Nanobody designs against PurS from a Chloroflexota bacterium

The target was the phosphoribosylformylglycinamidine synthase subunit PurS: MSETYLAHIRVYFKPGIHDPESETISRALGRLGFDQIASLSAGKFFDVNIEAGDADDASKIARQMCDTLLANPVIETYSVEIVD

The starting binder was a 126-residue nanobody: EVQLLESGGGLVQAGDSLRLSCAASGRTSSILTMGWFRQAPGKEREFVAAIDWVEGSTYYADSVKGRFTISRDNAKNTVYLQMNSLKPEDTAIYYCAASRVYSERTYSEPEGYKYWGQGTQVTVSS

The predicted pose of the binder on its target:
């Protein structure tokens, strides 16, 4: 019998990878007067309700979603948390 | 609430081996990563090793690769650190840490871990 688990998934660019969206946002904030920015990064997040037998299974399913589609393994990395 | 208890520290000579254990208790079903960190006097806490609790993938700091092995026993909720070929620079307090988050990026960062043990002293004499 399966239960529903909420997975918090965040997808980020890998360190050292050029991130044009973050650079564009950072420049725009600078033009608006926010000169205090030391660094800025942007990413995607997904909140996914997953039917699974337990939290370990839900984690495996969420990682498969990231490995298959949600993250590009060449330029991105991800994190997964299963929320109780 | 998760509680972590380290054991196995002690005084050894250079070249010796030592095995640390960390037993997790409490609400352990959502732990996804466990790791070991160490702190020498006057230095910042540094990453040693981590293990993906679900799939068993292991990660190591460059300074310990080939000498240290992290492993787990899921039935006992315990992680181990086998330390071989110990050097005086390995002298430190070793801390066990646990996280509810799986990440390939942050396994080496202390800020990625919510739960910490009290530490166990490892001293390596020359």
């Amino acid at each position: 019998m399966s239960e529903t688990y909420l997975a918090h998934i965040r997808v980020y660019f890998k360190p050292g990878i050029h991130d044009p969206e973050s650079e564009t946002i950072s420049r725009a904030l600078g033009r608006l007067g926010f000169d205090q920015i030391a660094s800025l990064s942007a990413g995607k997040f997904f909140d996914v309700n997953i039917e699974a037998g337990d939290a370990d299974d839900a984690s495996k399913i969420a990682r498969q979603m990231c490995d298959t589609l949600l993250a590009n393994p060449v330029i991105e990395t991800y994190s997964v948390e299963i929320v109780d | 609430e998760v509680q972590l208890l380290e054991s196995g520290g002690g005084l050894v000579q250079a070249g010796d081996s030592l095995r640390l254990s960390c037993a997790a208790s409490g609400r352990t079903s959502s732990i996804l990563t466990m790791g070991w960190f160490r702190q020498a006097p006057g230095k910042e806490r540094e990453f040693v090793a981590a293990i993906d609790w679900v799939e068993g993938s292991t990660y190591y700091a460059d300074s310990v690769k080939g000498r240290f092995t992290i492993s787990r026993d899921n039935a006992k909720n315990t992680v181990y650190l086998q330390m071989n070929s110990l050097k005086p620079e390995d002298t430190a307090i070793y801390y066990c840490a646990a996280s509810r988050v799986y990440s390939e990026r942050t396994y080496s960062e202390p800020e990625g871990y919510k739960y910490w043990g009290q530490g166990t002293q490892v001293t390596v004499s020359s």

The site spanned a helical face of the target (A55, D56, S59, K60, R63), the strand from T77 to I82, and nearby Y12, K14, P15 and D84. Numbering is sequential along each chain, with no antibody scheme applied. All structures and binding outcomes here were computed, not measured.

At the start, the binder's CDR1 met target D84 through R27 and S30, and target S59 through L32. In CDR2, D52 formed a salt bridge with target R63, and V54 rested on D56 and K60. CDR3 followed the strand, with R100, V101, Y102, S103 and R105 reaching target D84, E81, V80, S79 and P15 respectively. Each design added mutations to the reference, the best binder so far.

The first design, L32->K with Y102->W, was expected to weaken the complex. Binder L32 had touched target S59, while Y102 had lain against R63 and Y78 and made a backbone hydrogen bond with V80. The variant had no reliable pose. A lysine near R63 or an oversized ring could have been responsible.

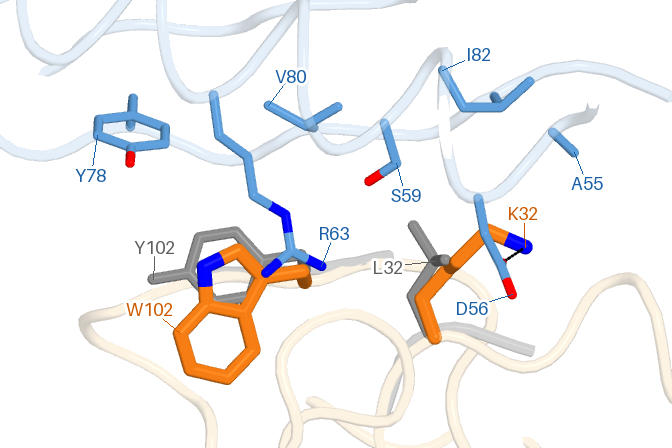
Binder Y102->W and L32->K near target S59, R63, Y78 and V80, with old side chains gray, new ones orange and target residues blue. In every panel, a dashed line is a polar contact in that particular model; the discussion ignores those that don't recur across predictions.

Carrying S29->F and S103->D, the binder was predicted to attach about as firmly as before. F29 settled against target D84, where the serine had only grazed A55 and D56, and D103 kept the contact with S79. However, binder S30 and R100 lost their polar links to D84, perhaps cancelling any gain. The reference stayed.

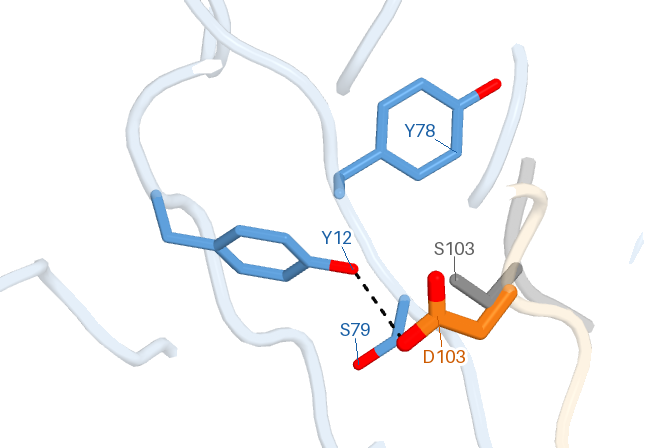
Binder S103->D beside target Y12, Y78 and S79.

Against the target, E104->V made for a worse predicted binder. This CDR3 glutamate had no persistent target contact, yet the valine variant could not be placed with confidence. The contacts did not explain the loss.

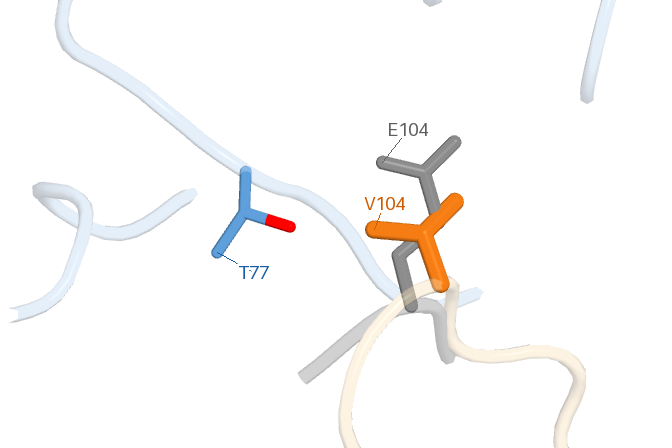
Binder E104->V near target T77.

R100->L with Y102->F gave a worse binder in the model. Leucine could not replace the arginine's salt bridge with target D84, and phenylalanine lacked the tyrosine's hydroxyl. No dependable pose emerged, and the two effects could not be separated.

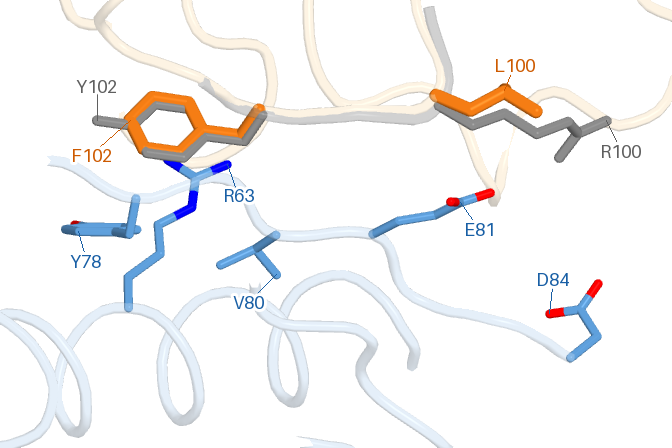
Binder Y102->F and R100->L with target R63, Y78, V80, E81 and D84.

L32->Q was expected to strengthen the complex greatly. Where leucine had merely leaned on target S59, glutamine hydrogen-bonded to S59 and R63. Binder S30 also gained a hydrogen bond to the target's I82 backbone, and V54 reached R63. A neutral amide probably suited this polar patch because it could both donate and accept hydrogen bonds. This design became the reference.

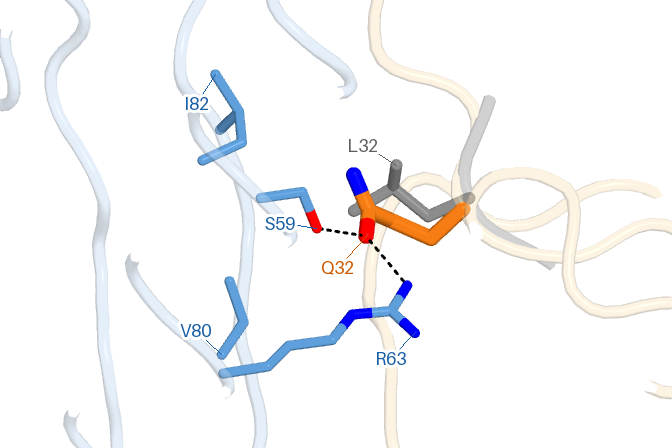
Binder L32->Q among target S59, R63, V80 and I82.

With S30->T and S103->N added, the binder was predicted to attach more firmly. T30 gave up the serine's hydrogen bonds to target D84 and the I82 backbone, but sat against both residues. N103 hydrogen-bonded to target Y12, which the serine had only brushed in the reference. Either mutation could have supplied the gain, which came even though binder R105 now lay close to the like-charged target K14. Both were carried forward.

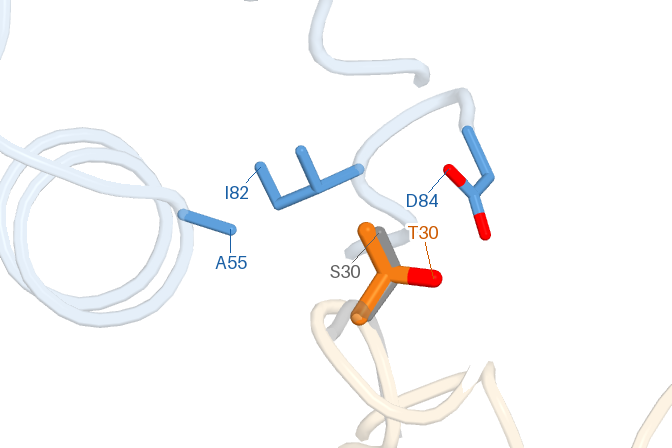
Binder S30->T beside target A55, I82 and D84.

D52->E with Y102->L made for a much worse predicted binder, with no trustworthy pose. Both original residues had engaged target R63. Glutamate kept the charge but may have been too long for the salt bridge, while leucine removed the ring that had lain against R63 and Y78.

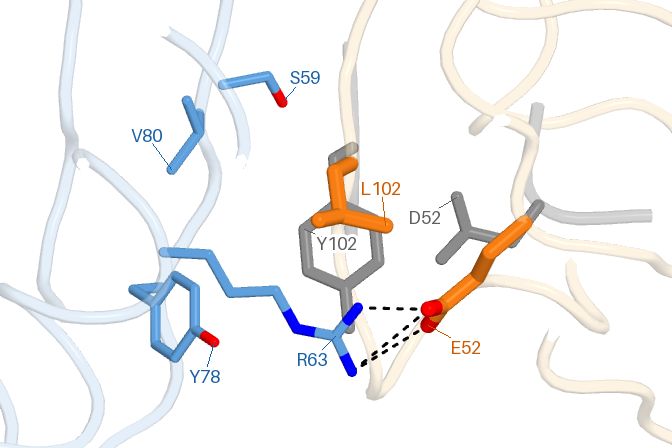
Binder Y102->L and D52->E with target S59, R63, Y78 and V80.

V101->D with Y102->R yielded a far worse binder in the calculation. Valine had rested on target E81 and tyrosine on R63, so each replacement risked meeting a like charge. Repulsion was plausible, but there was no reliable pose to confirm it.

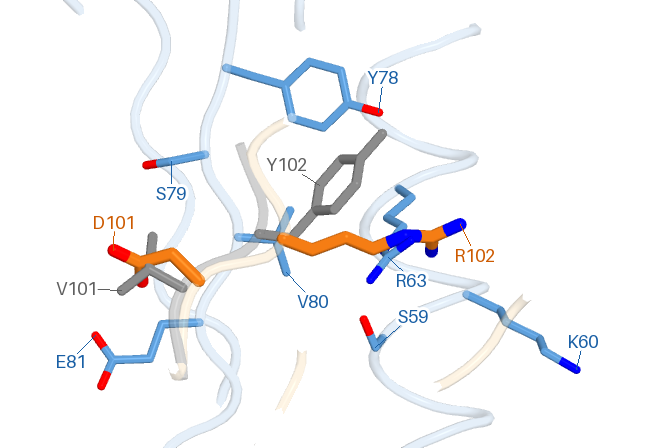
Binder Y102->R and V101->D, laid onto the earlier design's pose, near target R63, Y78, V80 and E81.

T30->N with Y102->V was expected to weaken the complex severely. It replaced the threonine lying against target I82 and D84 with a more polar residue, and the tyrosine ring with a short branched side chain. The model could not settle on a pose, leaving each mutation's share unknown.

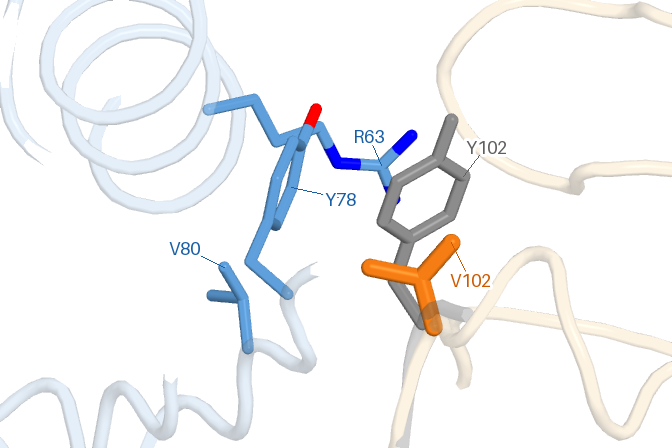
Binder Y102->V with target R63, Y78 and V80.

Carrying R27->W and Y102->Q, the binder was predicted to attach much less firmly. Tryptophan could not keep the arginine's salt bridge to target D84, and glutamine offered no aromatic face to R63 and Y78. Its placement on the target was again uncertain.

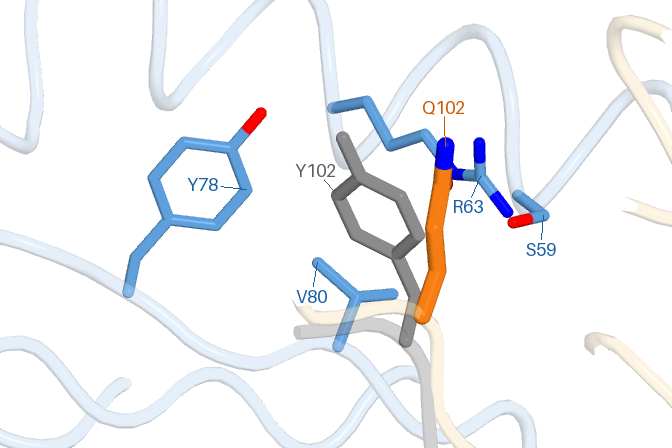
Binder Y102->Q, laid onto the earlier design's pose, near target S59, R63, Y78 and V80.

S29->Y made for a worse predicted binder. The serine had hardly reached the target, whereas tyrosine pressed against D84 and hydrogen-bonded to it. Binder R100 also gained a salt bridge with target E81, but T30 lost touch with I82. The larger residue may have bought its new contacts by displacing a more useful neighbor.

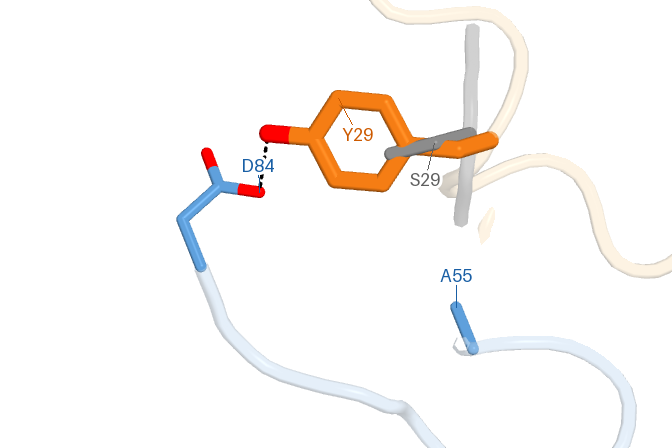
Binder S29->Y beside target A55 and D84.

S29->Y with V101->K produced a far worse binder in the model. Y29 hydrogen-bonded to target D84 and touched A55, while K101 lay against E81, as valine had, without forming a salt bridge. Binder N103 gained a hydrogen bond to the target's Y78 backbone, but T30 lost both I82 and D84, and R100 switched from D84 to E81. Since S29->Y alone had cost less, the lysine probably added to the damage.

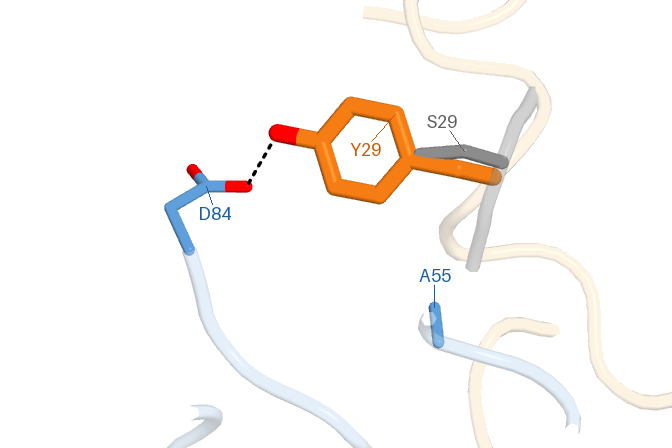
Binder S29->Y with target A55 and D84.

Y102->T was expected to weaken the complex sharply. Threonine kept the backbone hydrogen bond with target V80 and touched R63 and V80, but no longer reached Y78. Binder V54 also lost target D56, and new contacts from E104 to target T77 and from R105 to Y12 did not compensate. This single mutation suggested that backbone pairing was not enough without the tyrosine side chain.

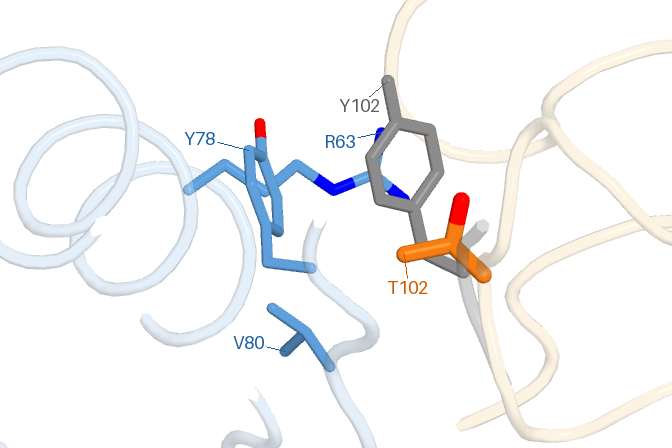
Binder Y102->T with target R63, Y78 and V80.

With R27->E and E55->R, the binder was predicted to attach less firmly. At position 27, a salt bridge with target D84 became an encounter between like charges. In CDR2, where E55 had only skimmed target K60 and R63, arginine formed a salt bridge with D67 but pressed against the positive R63. Binder T30 also lost D84. Repulsion at either position may have outweighed the new bridge.

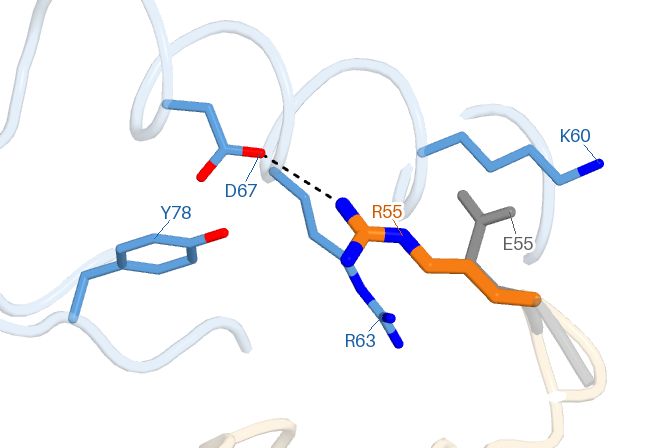
Binder E55->R among target K60, R63, D67 and Y78.

T30->I made for a worse predicted binder. Isoleucine kept the contact with target D84 but lost I82, despite being more hydrophobic, and binder R100 traded its salt bridge with D84 for one with E81. The smaller threonine apparently fitted this spot better.

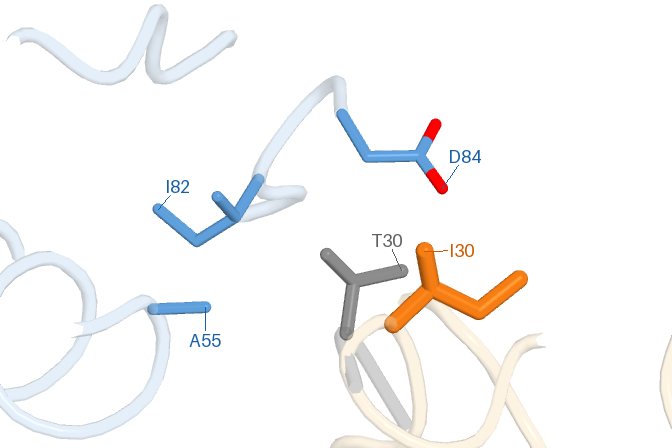
Binder T30->I beside target A55, I82 and D84.

S29->K with R105->Y gave a better binder in the model. K29, like the serine, only grazed the target. Y105 kept the arginine's contacts with target P15 and T77, and lay against K14 without the clash of charges. Binder N103 gained hydrogen bonds to target T77 and the Y78 backbone, and E104 also bonded to T77. The contacts pointed to Y105 as the likelier cause, though neither mutation was tested alone. This design became the reference.

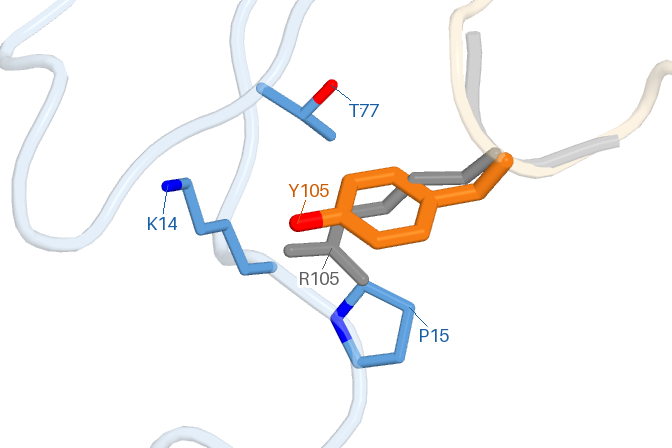
Binder R105->Y with target K14, P15 and T77.

The best design overall carried S29->K, S30->T, L32->Q, S103->N and R105->Y. It had a confidently modelled interface and was predicted to bind far better than the start.

Its sequence was: EVQLLESGGGLVQAGDSLRLSCAASGRTKTIQTMGWFRQAPGKEREFVAAIDWVEGSTYYADSVKGRFTISRDNAKNTVYLQMNSLKPEDTAIYYCAASRVYNEYTYSEPEGYKYWGQGTQVTVSS

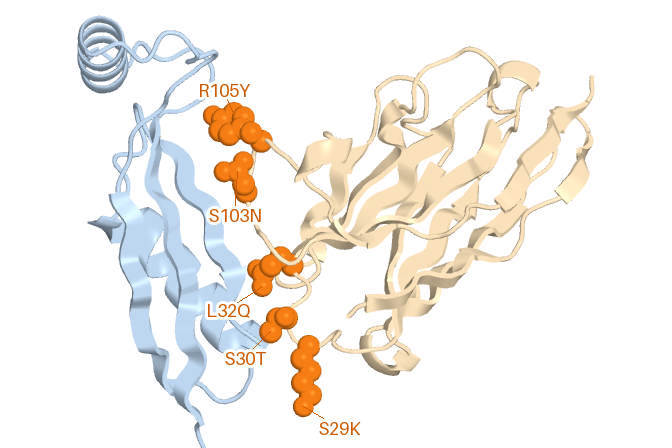
The whole final complex, with the target pale blue, the binder pale orange and side chains that differ from the start as orange spheres.

For this target, the predictions favored a binder that held the helix and strand together. The clearest preferences were glutamine at binder position 32, hydrogen-bonding to target S59 and R63, and tyrosine at 102, lying against R63 and Y78 while its backbone paired with V80. Every design that replaced Y102 fared worse, although only threonine was tried alone. Around R63, the favored binder also kept the short acid D52 and the compact V54.

Along the strand, the predictions favored V101 against target E81, a hydrogen-bonding amide at 103 toward Y12 and T77, glutamate at 104, and an uncharged aromatic at 105 against K14 and P15. Near the acidic D84, they favored a small threonine at 30 touching I82 and retaining the arginines at 27 and 100. Support for 27, 100, 101, 103 and 105, as for 52, came only from paired mutations. The changes to avoid were replacing Y102, adding bulk at 29 or 30 that cost the I82 contact, and placing like charges beside the target's charged residues.